The starting design is a nanobody with this sequence: ELQLVESGGGLVQAGGSLTVSCAASGRDIILGILGWSRQAPGKERELVAGINPNGGTNYADSVKGRFTISRDNAKNTLYLQMNSLKPEDTAMYYCAAGRARGGASFSLSSFTYWGQGTQVTVSG

Its target is a Streptomyces peptidase M41 domain-containing protein, or possibly one domain of it: MTRRLLAEHEAAHAVVAAHYGQTVDSIRVGQQQGETRYSGTATPREHAAISAAGDLFNRELGTVRYEDFGCGDLADIEREHGLHALWRANRDARAVLVGQRQLVLDLADRLMDTPVLQLG

Co-folded model of the target and the binder:
Amino acid sequence: MTRRLLAEHEAAHAVVAAHYGQTVDSIRVGQQQGETRYSGTATPREHAAISAAGDLFNRELGTVRYEDFGCGDLADIEREHGLHALWRANRDARAVLVGQRQLVLDLADRLMDTPVLQLG
Amino acid sequence: ELQLVESGGGLVQAGGSLTVSCAASGRDIILGILGWSRQAPGKERELVAGINPNGGTNYADSVKGRFTISRDNAKNTLYLQMNSLKPEDTAMYYCAAGRARGGASFSLSSFTYWGQGTQVTVSG
């Protein structure tokens, strides 16, 4: 998995979290894993959309070839909320990300240069 | 902590142009809403312009068509280009930042961080 794919993945989490009014505290992109930390009062449905955002962006909106490795984010949604919630989470995330694609790419560009961002 | 520092204020003749800028440090503001307010002597502070992370903008009626807000996410910086300046634009101009929320509506209460201000004086 390339760092660019991971940067776009984590940036998508952050953009959807911010859309739902969450405070994005930090974003980290390592060599093999990333993390978007956020806090706030998001509903369970909103949390599910935030969780789905990374893989959905990589799959449908990203700049690099998508490879599906069974991401843990999707498994977390299914485990916590059921299979129908997984499909709804993808739809919700898509609705947010389609209009904000350039913001995700700009944030990913920043993460390629600065792999740990503090946003608070 | 997030710090906002304005610059570029000064004295300008009526009809002239000026750009003020705001540098953010301590935190990345790419996901934030940003704005400019101003306070003239003897007047209440008013929101002049706002911009969301996607580039959507809003302006006070008194400046629409003359002022342009913009952001440079790569430089963590906010700008206000002021054209066709009038004496009534004389004020302390303040940079502001807040968290993005769905929708494009802005008010002074939308912003939680403020700069110290830069003075713009327009002589007639």

All structures and binding effects described here are computed, not measured.

The binder leans mainly on CDR1. Its L31 nestles among target A14, A18, V24, L103, L107 and L119, while I30 lies against a target helix and D28 forms a salt bridge with target R110. Around this patch, binder P53 and N54 in CDR2, N73 in the framework and R99 in CDR3 add contacts. Each design modifies the best one so far, called the template.

## Design 1: D28Q/I30W/A100L/R101S

Binder D28 pairs with target R110, I30 rests on target L103, D106 and L107, A100 grazes target A18 and G21, and R101 has no steady partner. With all four replaced, predicted binding is greatly reduced, and no reliable pose emerges. Lost charge pairing or added bulk could be responsible.

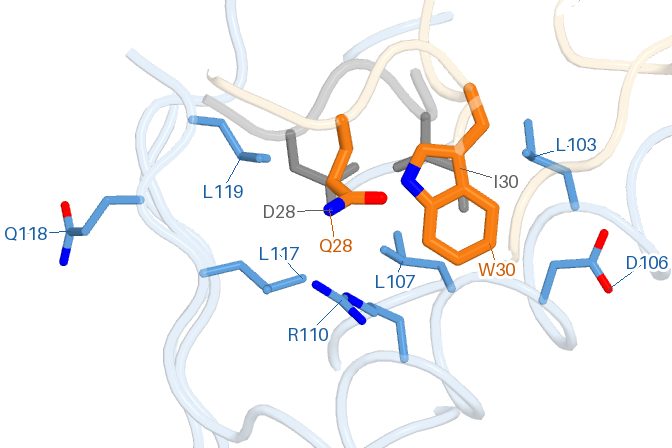
I30W and D28Q are shown with old side chains in gray, new ones in orange, and target residues, including L103, L107 and R110, in blue. Only one of the repeated predictions is pictured each time, with dashes for its possible hydrogen bonds; some don't hold up in repeat predictions, and the text doesn't count them.

## Design 2: D28S/I33Y/R101G/L108D

Of these binder residues, only D28 steadily engages the target, at R110, Q118 and L119. Predicted binding is essentially unchanged, and the template stays. Binder S28 keeps the backbone hydrogen bond to target Q118 but loses the salt bridge. Among other shifts, binder A100 gains a backbone hydrogen bond to target V24, which may compensate.

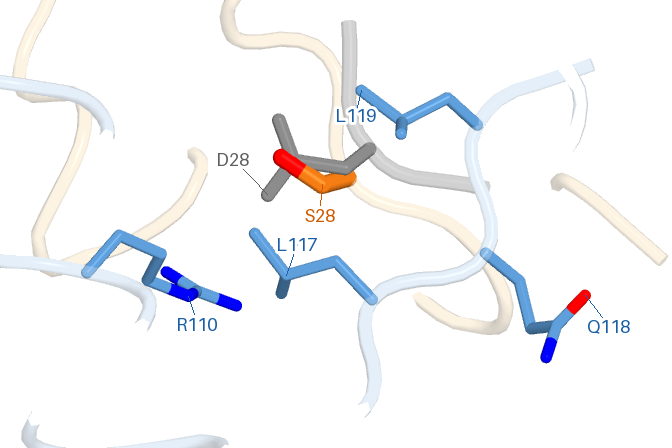
D28S is shown beside target R110, Q118 and L119.

## Design 3: L31I/P53L/R99K/R101L

Binder L31 fills the hydrophobic patch, P53 meets target L103, R99 hydrogen-bonds to target T23, and R101 is free. The design ranks far lower and cannot be placed confidently. Isoleucine branches closer to the backbone than leucine and may fit the patch poorly, though the other changes could also matter.

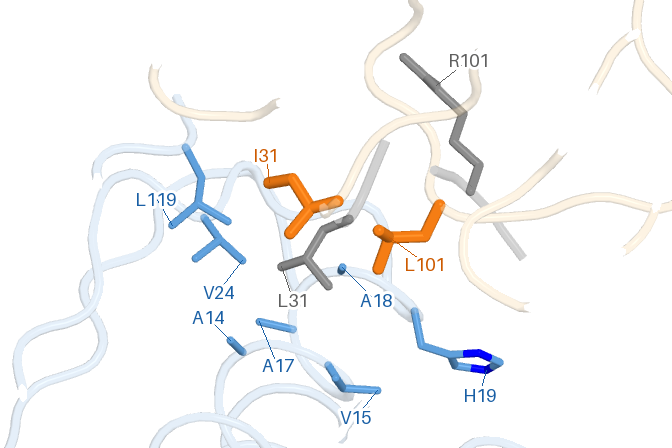
L31I and R101L are overlaid on the template's pose near target A14, A18 and V24.

## Design 4: R99K/R101K/G102R/T112D

Among these CDR3 residues, only R99 has a steady partner, target T23. The modelled interface improves, making this the template. Binder K99 loses the hydrogen bond, but R102 now lies against target Y20 and forms a salt bridge with target E46. Binder R27 and N73 also gain hydrogen bonds. Arginine's reach and charge are a plausible explanation, although no change is isolated.

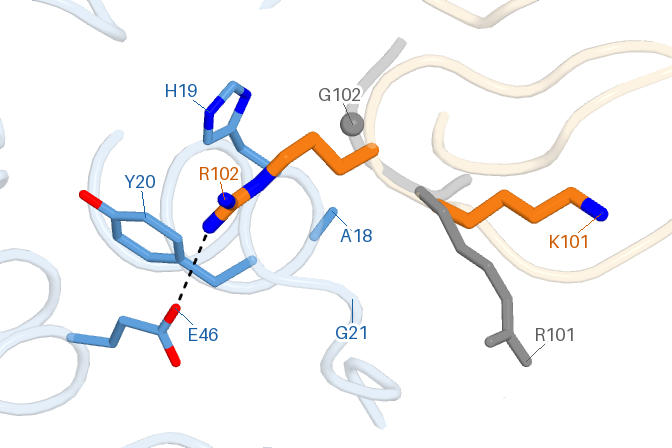
G102R and R101K appear with target H19, Y20 and E46.

## Design 5: G32N/N58D/R102K/S105T

Binder R102 contacts target Y20 and E46, while the other three lack steady contacts. The design ranks about level with the template and is not kept. Binder K102 rests against target H19 instead, suggesting that the salt bridge is dispensable, at least in this combination.

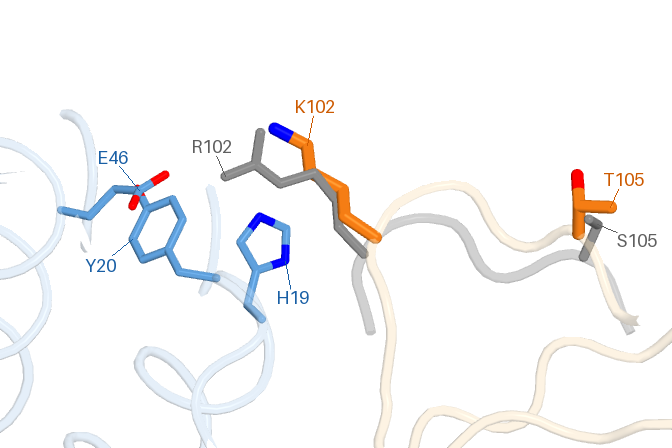
R102K and S105T are drawn with target H19, Y20 and E46.

## Design 6: L31S

Binder L31 sits among target A14, V24, L103, L107 and L119. Serine here is predicted to weaken binding severely, leaving no dependable pose. A small polar side chain probably cannot replace the nonpolar surface that leucine buries.

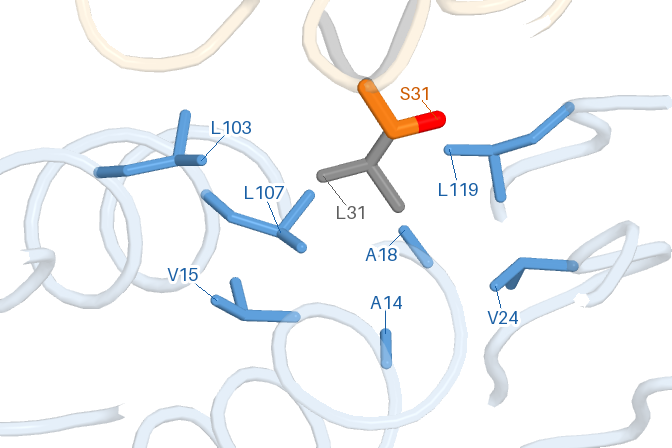
L31S is overlaid on the template's pose among target A14, V24, L107 and L119.

## Design 7: I30R/A100W/K101V/R102Q

Binder I30 lies on target L103, D106 and L107, and R102 reaches target Y20 and E46. Binder A100 only brushes the surface, and K101 is free. The combination is expected to hurt badly, and its pose is uncertain. One possible cause is placing a positive charge against target leucines and near target R110.

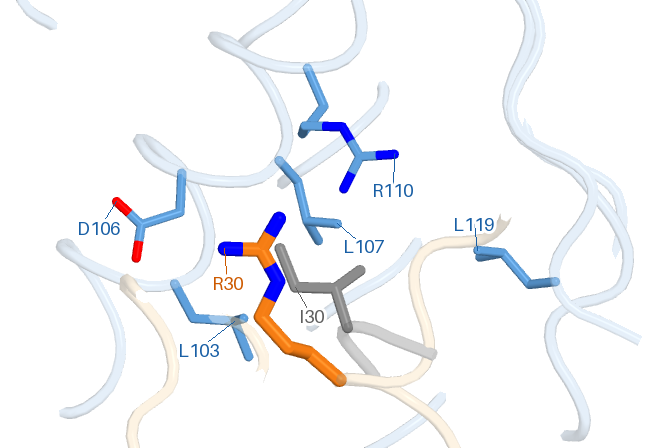
I30R is shown against target L103, D106, L107 and R110.

## Design 8: D28S

Binder D28 makes the salt bridge to target R110 and also contacts target Q118 and L119. With this change alone, predicted binding is reduced. Serine retains the latter contacts, pointing to the lost charge pair as the cost. The accompanying changes in design 2 may have masked that loss.

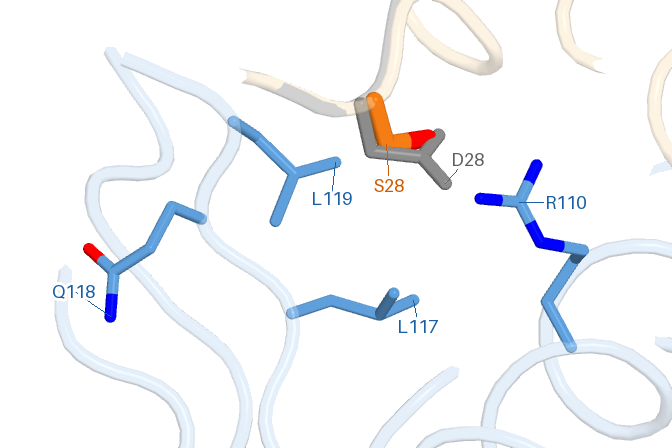
D28S appears next to target R110, L117, Q118 and L119.

## Design 9: S110D

Binder S110, in CDR3, has no steady contact with the target. The aspartate version ranks higher and becomes the template. Binder D110 has no partner either. Elsewhere, binder D28 gains packing against target R110, while L31 and P53 loosen from target L119 and L103, respectively. These contacts do not clearly explain the gain.

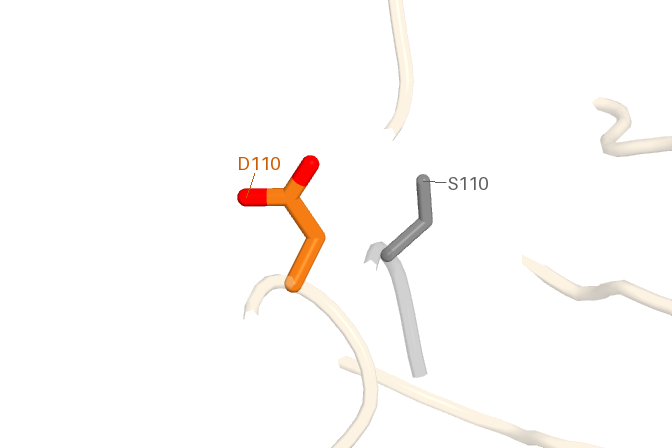
S110D is shown with no target residue close enough to draw.

## Design 10: P53T/N54S/K101R/R102Y

Binder N54 rests on target Q100 and R102 holds target Y20 and E46, while P53 and K101 make only glancing contact. The modelled interface deteriorates sharply. Binder Y102 lies against target H19 and Q100, and S54 just skims the latter. Losing the positive charge at binder position 102 is a plausible contributor.

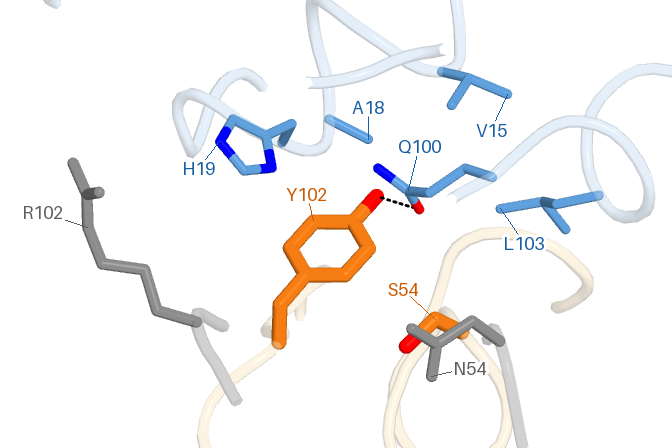
R102Y and N54S are shown near target H19, Q100 and L103, with the template overlaid on the new pose.

## Design 11: A100I

Binder A100 now sits against target A18. Isoleucine in its place is expected to hurt. It touches both A18 and G21 of the target, and packing increases elsewhere, so the contacts alone do not explain the result. A branched side chain may strain the loop.

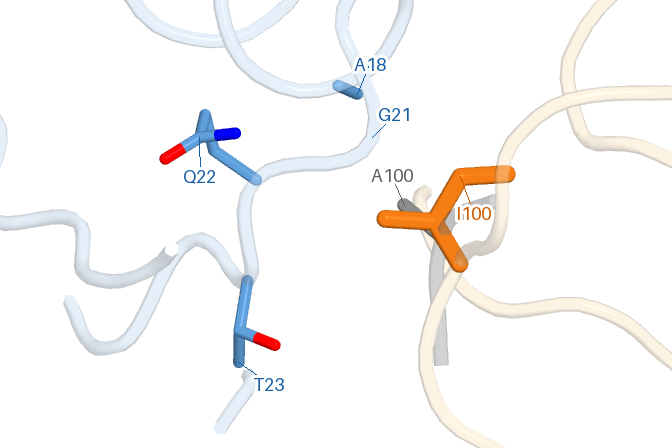
A100I is drawn beside target A18, G21, Q22 and T23.

## Design 12: K99R/A100L/R102A/D112T

Binder K99 grazes target T23 and G120, A100 meets target A18, R102 engages target Y20 and E46, and D112 is free. This design ranks far lower. Binder R99 hydrogen-bonds to the backbone of target G21 and L100 still meets target A18, but A102 has no steady partner. Removing the long cationic side chain probably contributes, as may bulk at binder position 100.

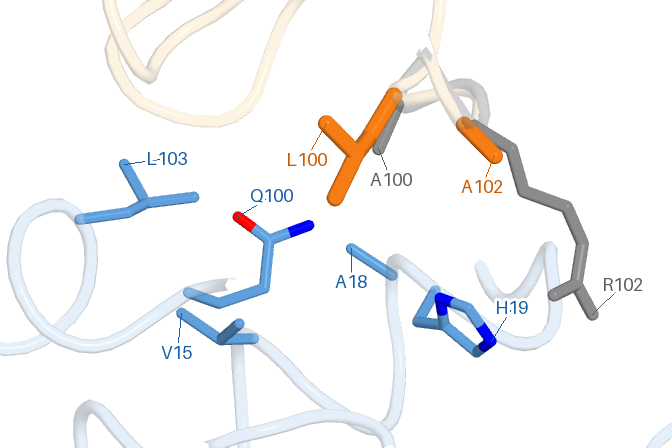
A100L and R102A appear near target A18 and H19, with the template overlaid on the new pose.

## Design 13: I30N/L31V/K101Y/R102V

Binder I30 and L31 cover the patch around target L107, K101 brushes target A18 and G21, and R102 pairs with target E46. Predicted binding is much reduced, with no trustworthy pose. Hydrophobic surface and charge are removed together, so their effects cannot be separated.

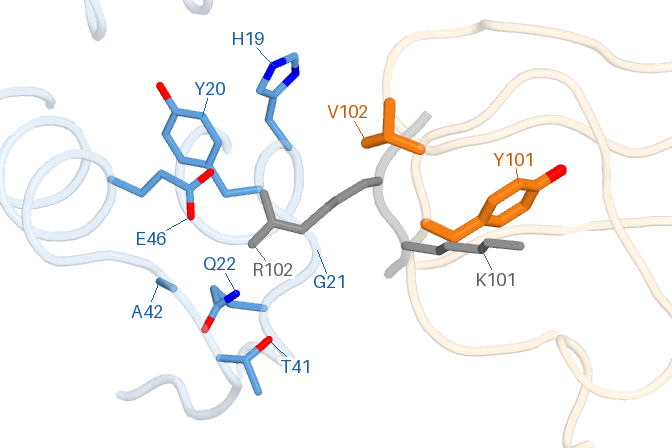
R102V and K101Y are overlaid on the template's pose near target Y20, G21 and E46.

## Design 14: L31F

Binder L31 is surrounded by target A14, V15, A18, V24 and L107. Phenylalanine is predicted to weaken binding greatly, and the binder cannot be placed reliably. Taken with L31S, this suggests a pocket that selects for size and shape as well as hydrophobicity.

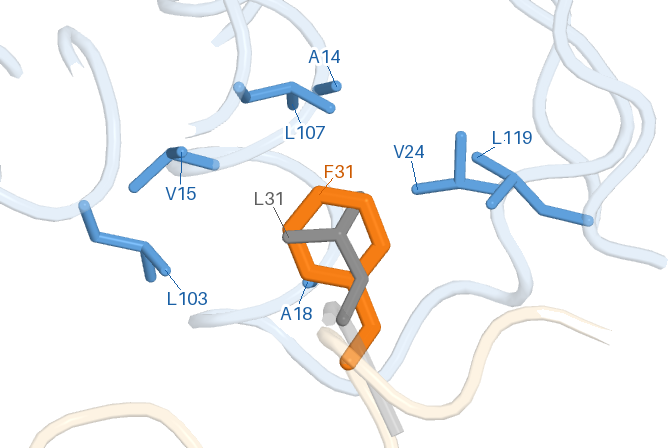
L31F is shown among target A14, V15, A18, V24 and L107.

## Design 15: N54G

Binder N54 lies against target Q100. Predicted binding is improved, and the change enters the template. Glycine only grazes target Q100 and L103, so added contact is an unlikely reason. Its backbone freedom may let CDR2 turn more comfortably.

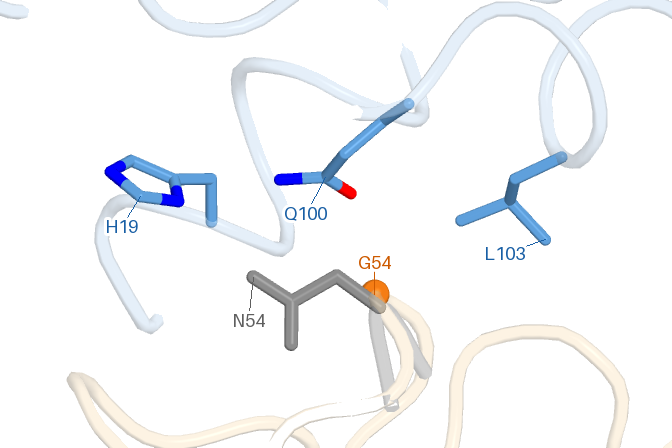
N54G appears beside target H19, Q100 and L103.

## Design 16: R27Y/L31I/K99H/A100Y

Binder R27 and K99 touch the target lightly, L31 occupies the pocket, and A100 meets target A18. The design ranks far below the template and has no convincing pose. The changes at binder positions 31 and 100 are likely suspects, since single changes at both also ranked lower.

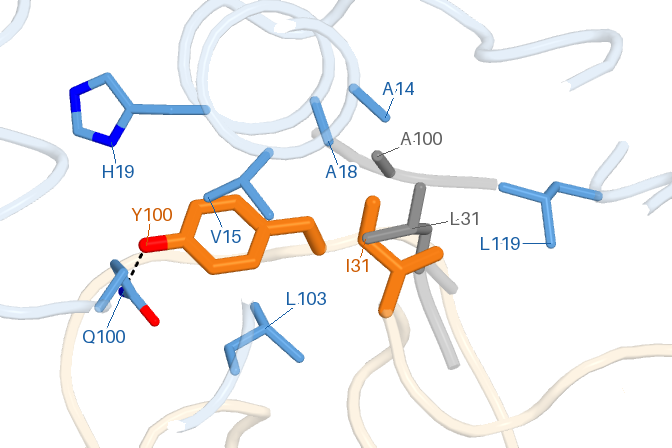
L31I and A100Y are drawn with target A14, V15, A18 and H19.

## What the predictions favor

The best is design 15, which carries N54G/R99K/R101K/G102R/S110D/T112D. It ranks far above the start and has a confidently modelled interface.

Its sequence is: ELQLVESGGGLVQAGGSLTVSCAASGRDIILGILGWSRQAPGKERELVAGINPGGGTNYADSVKGRFTISRDNAKNTLYLQMNSLKPEDTAMYYCAAGKAKRGASFSLSDFDYWGQGTQVTVSG

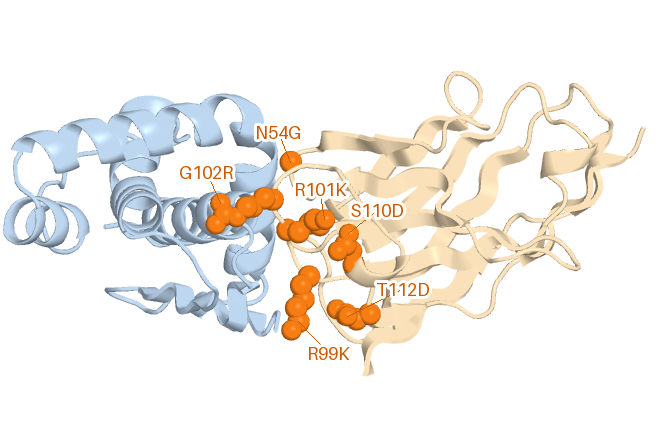
The final complex shows the target in pale blue and the binder in pale orange, with side chains that differ from the start as orange spheres.

The predictions favor a hydrophobic CDR1 anchor: leucine at binder position 31, fitted among target A14, A18, V24, L107 and L119, and isoleucine at 30 along the target helix, though that position is never changed alone. Beside this anchor they favor aspartate at binder position 28, paired with target R110, while binder N73 hydrogen-bonds to target D106 and R110.

In CDR3, they favor a small residue at 100 against target A18 and, less certainly, a long positive side chain at 102 near target Y20 and E46. Binder G54 and D110 are each expected to help despite little or no direct contact. The changes to avoid are reshaping binder L31, removing the charge at 28 or probably 102, and adding bulk at 100.